The binder covers a largely polar face of the target, built from two neighboring stretches of helix and the loop leading into the first. Acidic and basic side chains dot this face, with several glutamines between them and only a few nonpolar patches. The target is the NACHT-NTPase and P-loop NTPases N-terminal domain-containing protein from the Fusarium sambucinum species complex. Everything said here about binding, structures and outcomes alike, is inferred by computation, not observed in an experiment.

Target sequence: MENFPQVAQALQTLNGSVAGLNAAIQGGTQSDAGQVRVQMAADQVKQSLKYLNNCKSSIEEHPDEYQDDAKKNASGPCSGQIVASLSALAQGIENAHESFPDNVASELKSVLEEFEKVQSSWEQLAQDNGASADNHYPGLLPRLPQHLDGAFEKLGGR

Starting binder, 88 residues: SDDFKKEPLDPEKLEKARKATKNYQDRFKKIYEEHGNDPKILKELSSSLIEYLEKYPVNKLVALYNEFRGDEDISNALKPVLQPKLDQ

Predicted complex (target, then binder):
Amino acid sequence: MENFPQVAQALQTLNGSVAGLNAAIQGGTQSDAGQVRVQMAADQVKQSLKYLNNCKSSIEEHPDEYQDDAKKNASGPCSGQIVASLSALAQGIENAHESFPDNVASELKSVLEEFEKVQSSWEQLAQDNGASADNHYPGLLPRLPQHLDGAFEKLGGR
Amino acid sequence: SDDFKKEPLDPEKLEKARKATKNYQDRFKKIYEEHGNDPKILKELSSSLIEYLEKYPVNKLVALYNEFRGDEDISNALKPVLQPKLDQ
């Protein structure tokens, strides 16, 4: 049984939207159709991040469950999937960023900035629970943007 | 290459499409509030909205999407129709 099933569902949704955004980038960004694909995929990622942030209250209302080592360590499959998808997105942006039209670059920068809000939203909860690793939710969630550091560097978000 | 042909949209036709799409989405939300746990009804409503939107050419759907990106209900209703047309 997965701990925090709402968070696990949000991460699965986010994983799909991140993979979809990378696929939109790989499909090409120079055409009008390609730019619309990126717009729609970027919006989907932002909606997935909003859903993830809305899940925080379910954890805050049950802090004793968040301290349970078995529940904290149950993020394994979700963490592997989302980390791989974020790493692939970062690589996709790094490989193609010089060819991005301005509107595509702006859309992607906006997505990266939304990931920084995830770090800010979850950082206090992670500190309160002594989180240090990606294999449980307190460590994973505030560190999601770290997997996009290369993309932030190329798009000028830091 | 991209075969998508860009046309300037008639503002009156764009507004009519906006109102029609919003009306379908409002009907969806109302029935969802009344029947929210029945995925069969939700699937039927989504199919009806998709069928309605399939009548629009891709350039009008793009203009409608750009106009209503800030409205998640409308933009999410457009995505299932627009994505396949972009891939053509």

The target's side of the interface runs from Gln30 to Lys50, with Glu107 joining from a separate helix. The binder meets it with an N-terminal loop (Asp2, Phe4), helix 3 (Val62, Tyr65), the loop after it (Arg69) and helix 4 (Glu72 to Asp87). Each round changes the incumbent, the best design so far.

## Round 1: Y65I + R69E + Q83N

The calculation disfavors this set, and the incumbent stays. In the incumbent, the binder's Tyr65 on helix 3 packs against target Met40 and hydrogen-bonds to Asp43. Arg69, in the following loop, forms salt bridges with target Asp43 and Glu107, while Gln83 on helix 4 also rests on Met40. The variant has no reliable predicted pose, so its new contacts cannot be read. A likely factor is charge: R69E puts an acid where the target already has two. The three swaps are not separated.

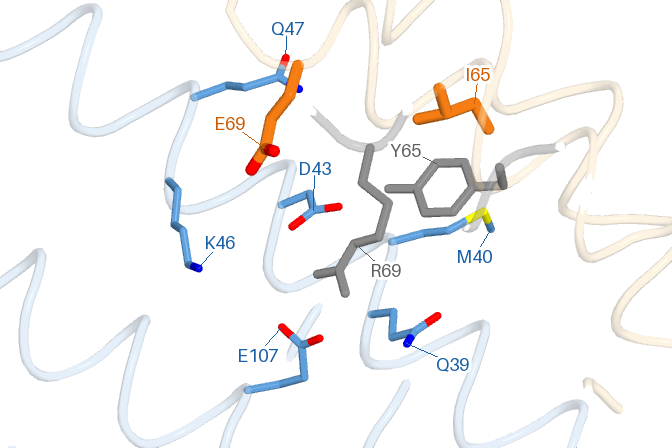
Y65I and R69E near target residues Gln39, Met40, Asp43, Lys46, Gln47 and Glu107, with the variant laid onto the earlier pose; old side chains are gray, new ones orange and the target's blue. Dashes in these pictures mark polar contacts in a single prediction; the text counts only contacts that most of the models share.

## Round 2: E72L + L82M + L86F

This combination is also disfavored by the calculation, so the starting design remains the incumbent. All three positions are on helix 4. Glu72 packs on target Gln47 and pairs with Lys50; Leu82 sits on Met40; Leu86 nestles against Ala33, Val36 and Arg37. None of the replacements can be placed with confidence. Phenylalanine is bulkier than leucine, so L86F may crowd its pocket, though the other two swaps could matter as much.

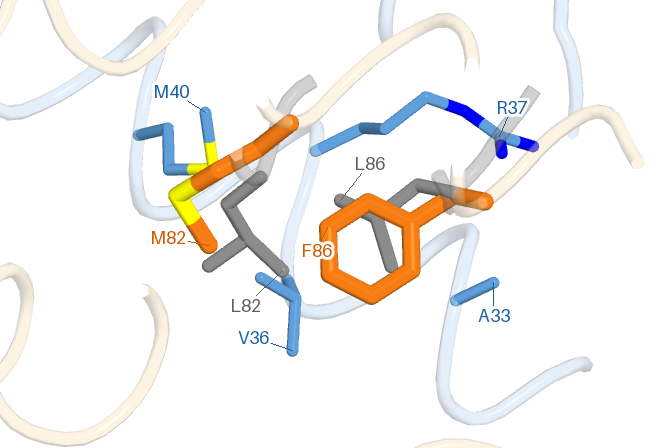
L82M and L86F beside target residues Ala33, Val36, Arg37 and Met40.

## Round 3: N66M + K79A

Favored by the calculation, this pair becomes the new incumbent. On helix 3, Asn66 only grazes target Gln39, whereas Met66 packs on both Val36 and Gln39. On helix 4, Lys79 gives up its packing on Met40 and its hydrogen bond to Gln44, leaving Ala79 with a slight touch on Met40. Nearby, the binder's Asn76 gains a hydrogen bond to Gln44, and Arg69's side chain gains one to the backbone of Gln39. Methionine's larger nonpolar surface probably suits Val36, but the gain belongs to the pair.

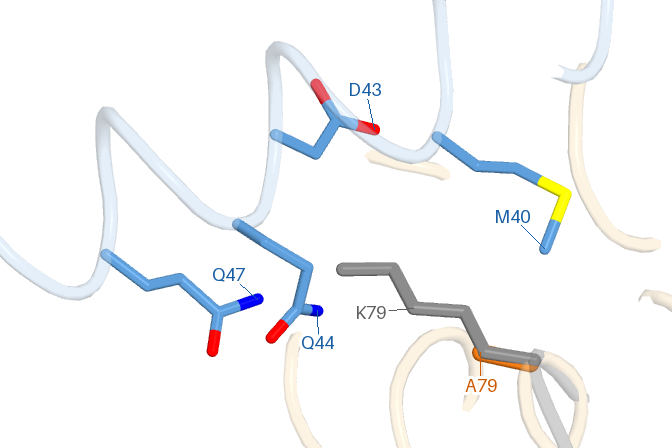
K79A near target residues Met40, Asp43, Gln44 and Gln47.

## Round 4: S1Y + F4Y + A79M

The calculation strongly disfavors these swaps, and both round 3 changes stay in place. Ser1 makes little contact with target Asp32, while Phe4, in the same N-terminal loop, packs on Asp32 and Ala33. Ala79 lightly touches Met40. The model finds no dependable arrangement for the variant. F4Y adds a polar hydroxyl to a ring that was packed against the target, which may cost some fit; the larger side chains at 1 and 79 could also contribute.

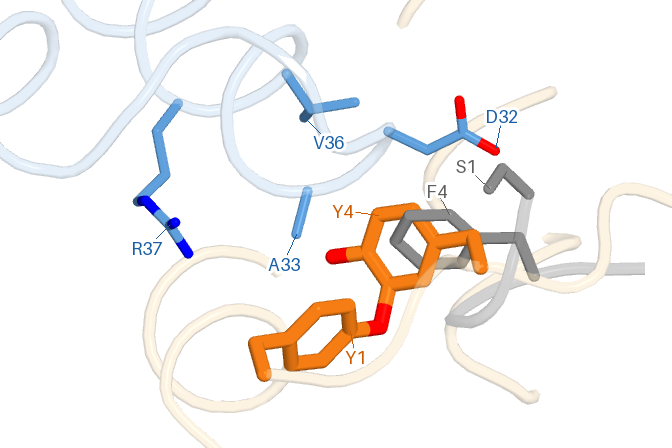
S1Y and F4Y near target residues Asp32, Ala33, Val36 and Arg37.

## Round 5: Y65R + E72A + N76D

Here too the verdict is strongly disfavored by the calculation, leaving the incumbent unchanged. Before the swaps, Tyr65 covers target Met40 and bonds to Asp43, Glu72 reaches Gln47 and Lys50, and Asn76 hydrogen-bonds to Gln44 and Gln47. Afterward, the predicted pose is too uncertain to show what replaces them. Arginine could in principle attract Asp43, but it lacks the aromatic ring that lies on Met40, a plausible loss. The calculation does not say which swap hurts most.

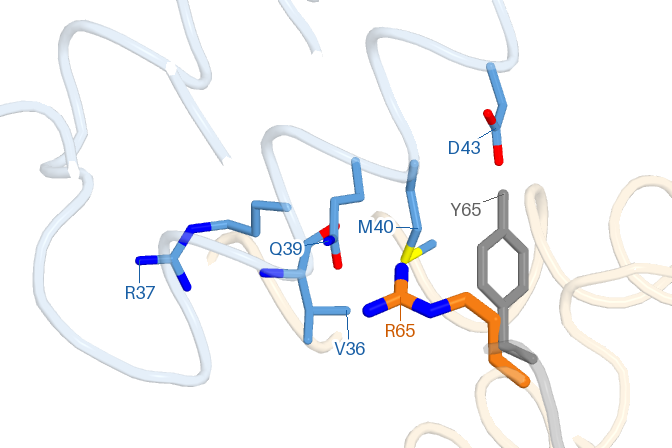
Y65R, laid onto the earlier pose, with target residues Val36, Arg37, Gln39, Met40 and Asp43.

## Round 6: D3E + Y65R + L86I

Strongly disfavored by the calculation, this set is dropped. Asp3 has no steady target contact, so the contacts at stake are Tyr65's on Met40 and Asp43 and Leu86's on Ala33, Val36 and Arg37. Leu86 also hydrogen-bonds to Arg37 through its own backbone. The variant's interface is unresolved. Isoleucine is as nonpolar as leucine but branches differently, so shape may matter at 86; Y65R is an equally open suspect.

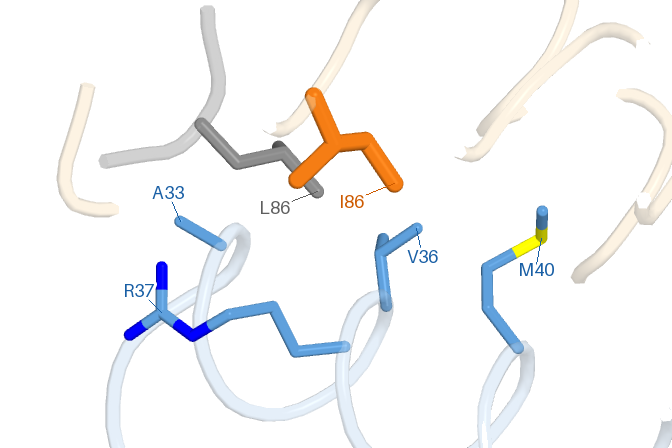
L86I with target residues Ala33, Val36, Arg37 and Met40.

## Round 7: Y65Q + D87E

The calculation comes down strongly against this pair; the incumbent holds. Tyr65 has its usual place over target Met40 and beside Asp43, and Asp87, near the end of helix 4, forms a salt bridge with Arg37. No trustworthy pose emerges for Gln65 or Glu87. Glutamine keeps some polarity but loses the ring, which may weaken the cover over Met40. D87E preserves the negative charge, so charge alone gives no reason to blame it.

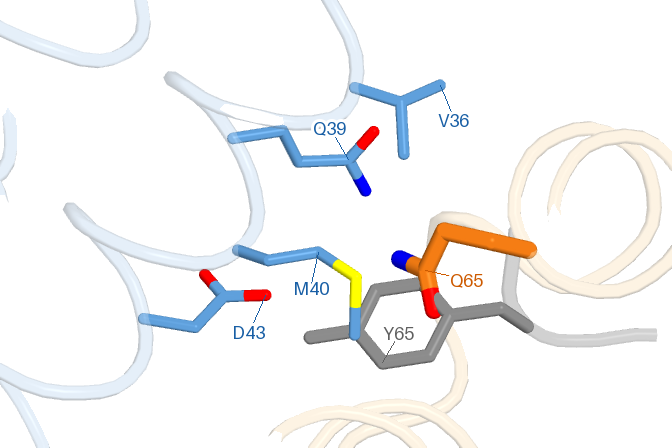
Y65Q near target residues Val36, Gln39, Met40 and Asp43.

## Round 8: S1P + F4Y

Strongly disfavored by the calculation, the pair leaves the incumbent as it was. Both swaps are in the N-terminal loop, where Ser1 hardly meets target Asp32 and Phe4 packs on Asp32 and Ala33. The new loop contacts cannot be modelled with confidence. As in round 4, the added hydroxyl at position 4 may sit poorly in a packed site, but proline's rigidity at position 1 is an alternative explanation.

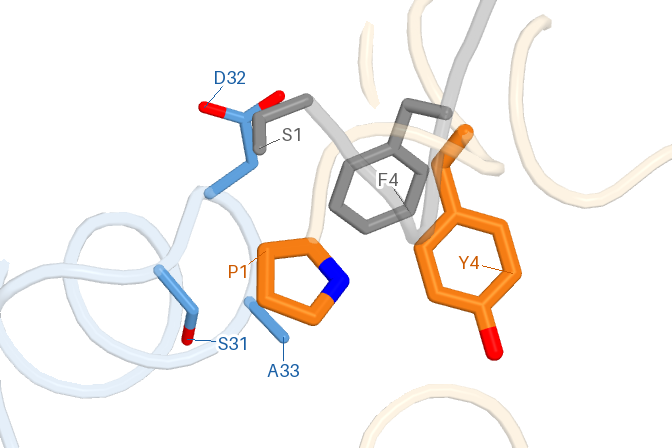
S1P and F4Y, laid onto the earlier pose, near target residues Ser31, Asp32 and Ala33.

## Round 9: M66D + R69N + D87E

This trio is strongly disfavored by the calculation and is not kept. It replaces Met66, which packs on target Val36 and Gln39; Arg69, which pairs with Asp43 and Glu107; and Asp87, which pairs with Arg37. The variant's own contacts remain undetermined. Asparagine carries no charge to answer the two target acids, a probable cost, while M66D trades a nonpolar side chain for a charged one. Their shares cannot be told apart.

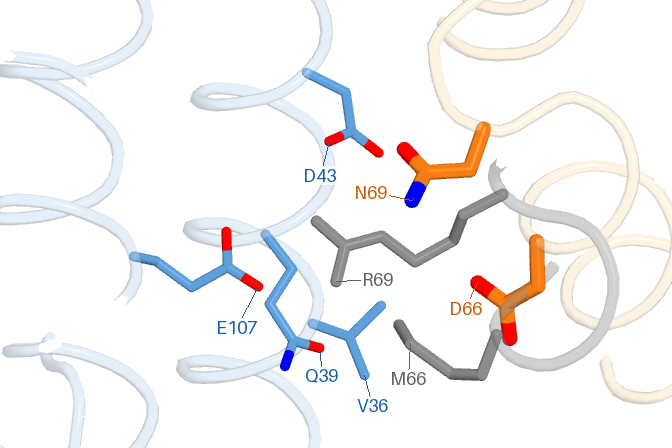
M66D and R69N, laid onto the earlier pose, near target residues Val36, Gln39, Asp43 and Glu107.

## Round 10: S1A + D3L + R69E

The incumbent survives again, as the calculation strongly disfavors the three swaps together. Ser1 and Asp3 contribute little or nothing steady at the interface, whereas Arg69 holds target Asp43 and Glu107 and also contacts Gln39. What the variant does instead is unclear from its model. Reversing the charge at 69 should turn attraction into repulsion, which makes R69E the likeliest culprit, though not an isolated one.

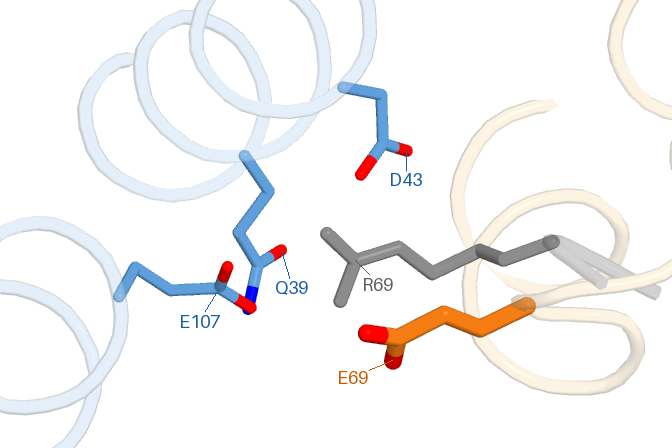
R69E, laid onto the earlier pose, with target residues Gln39, Asp43 and Glu107.

## Round 11: D3W + Y65R + M66Q

Once more the swaps are strongly disfavored by the calculation, and nothing is carried forward. Asp3 starts without a steady partner; Tyr65 and Met66, neighbors on helix 3, cover target Met40 and the Val36–Gln39 patch respectively. No firm new contacts are predicted. Y65R and M66Q both reduce the nonpolar or aromatic cover on this helix, a reasonable explanation, but the large tryptophan in the loop may also interfere.

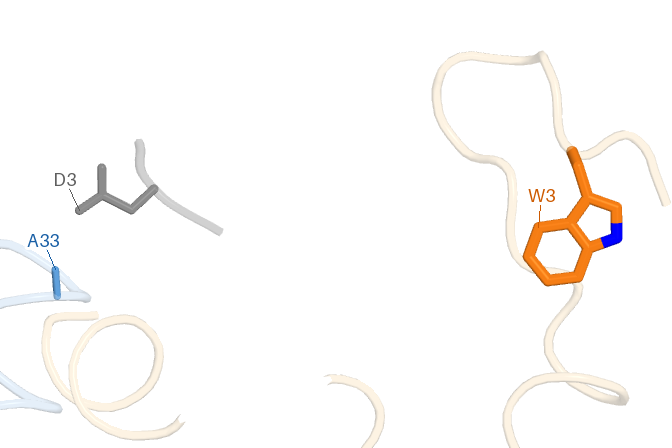
D3W, laid onto the earlier pose, near target residue Ala33.

## Round 12: D2E + D3N + E72Y

These three swaps are favored by the calculation and join N66M and K79A in the incumbent. In the N-terminal loop, Asp2's light touch on target Ser31 disappears with Glu2, while Asn3 now brushes Asp32. On helix 4, Tyr72 still packs on Gln47 but gives up Glu72's salt bridge with Lys50. D3N removes a negative charge close to Asp32, which may ease repulsion. The contacts alone do not account for the gain, nor do they divide it among the swaps.

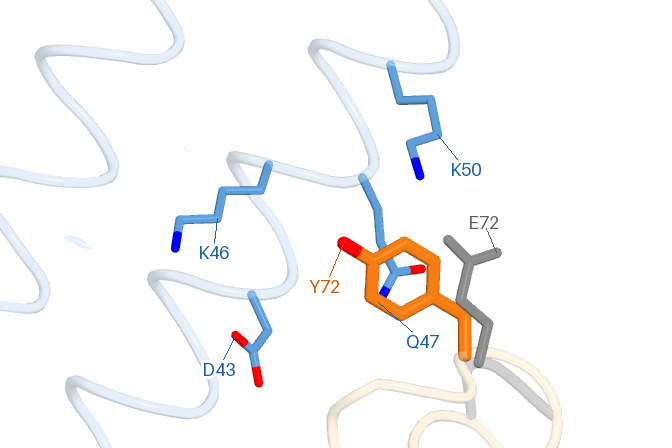
E72Y near target residues Asp43, Lys46, Gln47 and Lys50.

## Round 13: N3Q + R69E + N76M

The calculation strongly disfavors this variant, so the round 12 design stands. Asn3 makes only a slight contact with target Asp32. Arg69 has its salt bridges to Asp43 and Glu107, and Asn76 hydrogen-bonds to Gln44 and Gln47. The replacements lack a well-defined pose. R69E again sets like charges against each other, and methionine cannot replace the side-chain hydrogen bonds of Asn76; either could plausibly account for the loss.

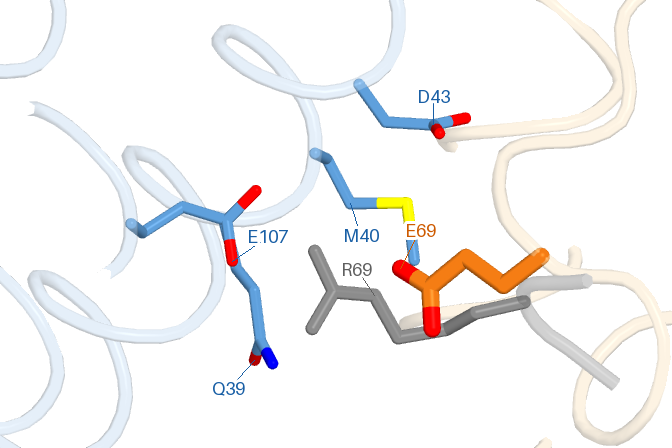
R69E with target residues Gln39, Met40, Asp43 and Glu107.

## Round 14: G70D + P80K + L82I

Strongly favored by the calculation, all three swaps enter the incumbent. Positions 70 and 80 have no steady target contact before or after, and Ile82 packs on target Met40 just as Leu82 did. The changes appear elsewhere: Glu2 gains backbone-to-backbone hydrogen bonds with Asp32 and Ala33, and Asn3's side chain bonds to the backbone of Asp32. Met66 loses Val36, and Arg69 loses its bond to the Gln39 backbone. Proline fits poorly within a helix, so P80K may steady helix 4, but the contacts do not explain so large a gain.

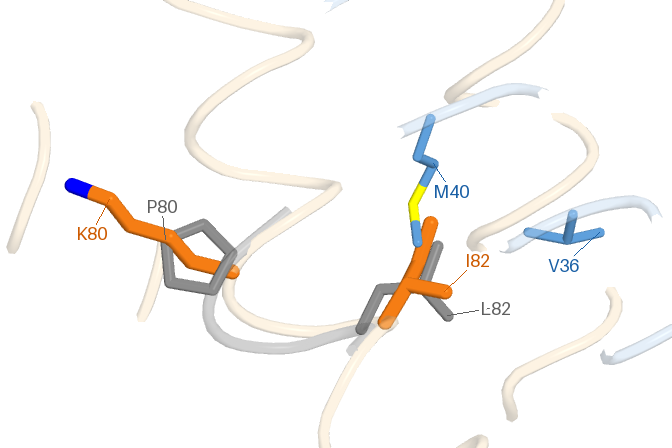
P80K and L82I near target residues Val36 and Met40.

## Round 15: Q83F + L86Q

Both swaps fall on helix 4, and the calculation strongly disfavors them. Gln83 packs on target Met40, and Leu86 fills the site formed by Ala33, Val36 and Arg37. The model cannot settle the altered end of the helix. L86Q places a polar side chain where a nonpolar one was packed, a likely penalty; the bulk of Phe83 may add to it.

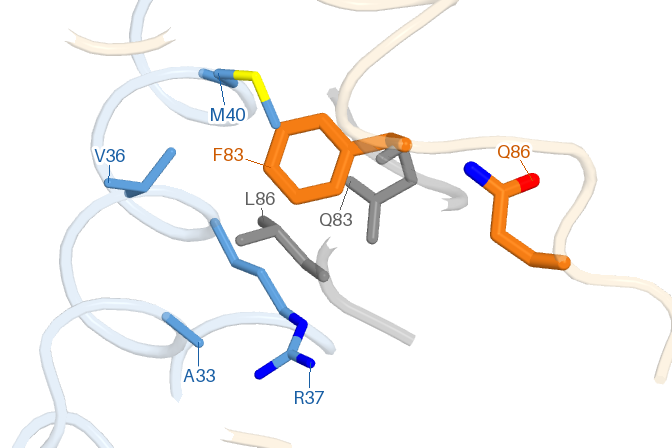
Q83F and L86Q, laid onto the earlier pose, near target residues Ala33, Val36, Arg37 and Met40.

## The overall best

The round 14 design is the overall best, and the calculation strongly favors it over the start. It carries D2E, D3N, N66M, G70D, E72Y, K79A, P80K and L82I.

Final binder: SENFKKEPLDPEKLEKARKATKNYQDRFKKIYEEHGNDPKILKELSSSLIEYLEKYPVNKLVALYMEFRDDYDISNALAKVIQPKLDQ

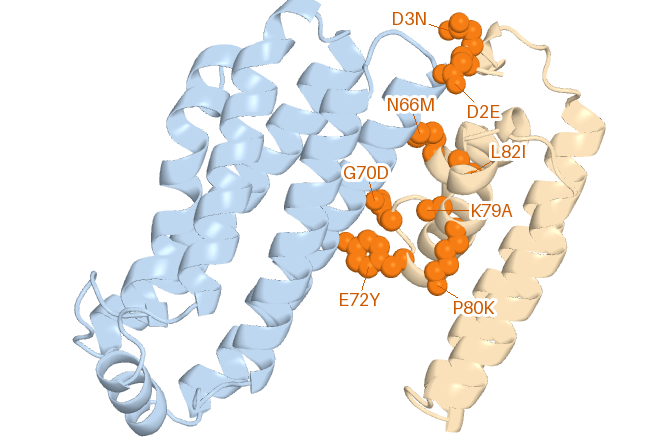
The whole final complex, with the target in pale blue, the binder in pale orange and the side chains that differ from the start as orange spheres.

## What this target wants from a binder

The predictions favor a binder that matches the target's charges and covers its few nonpolar patches. At 69, arginine faces target Asp43 and Glu107; every set with glutamate or asparagine there is disfavored. At 65, tyrosine covers Met40 and bonds to Asp43, and isoleucine, glutamine and arginine all appear only in disfavored sets. At 86, leucine suits the Ala33–Val36–Arg37 site better than phenylalanine, isoleucine or glutamine seem to.

Phe4 is best left without a hydroxyl, and Asn76 keeps its hydrogen bonds to Gln44 and Gln47. Position 66 favors methionine over polar or acidic side chains. Position 72 tolerates tyrosine despite the lost salt bridge, and 82 accepts isoleucine. Asp87 pairs with Arg37, and its swap to glutamate occurs only in disfavored company. In the N-terminal loop, Glu2 and Asn3 accompany new hydrogen bonds to the target.

The things to avoid are acids facing Asp43 and Glu107, and polar groups in the nonpolar sites. Since every round combines swaps, these remain patterns, not proven effects of single residues. The strongest gain also came with two swaps away from the interface, so contacts alone are an incomplete guide.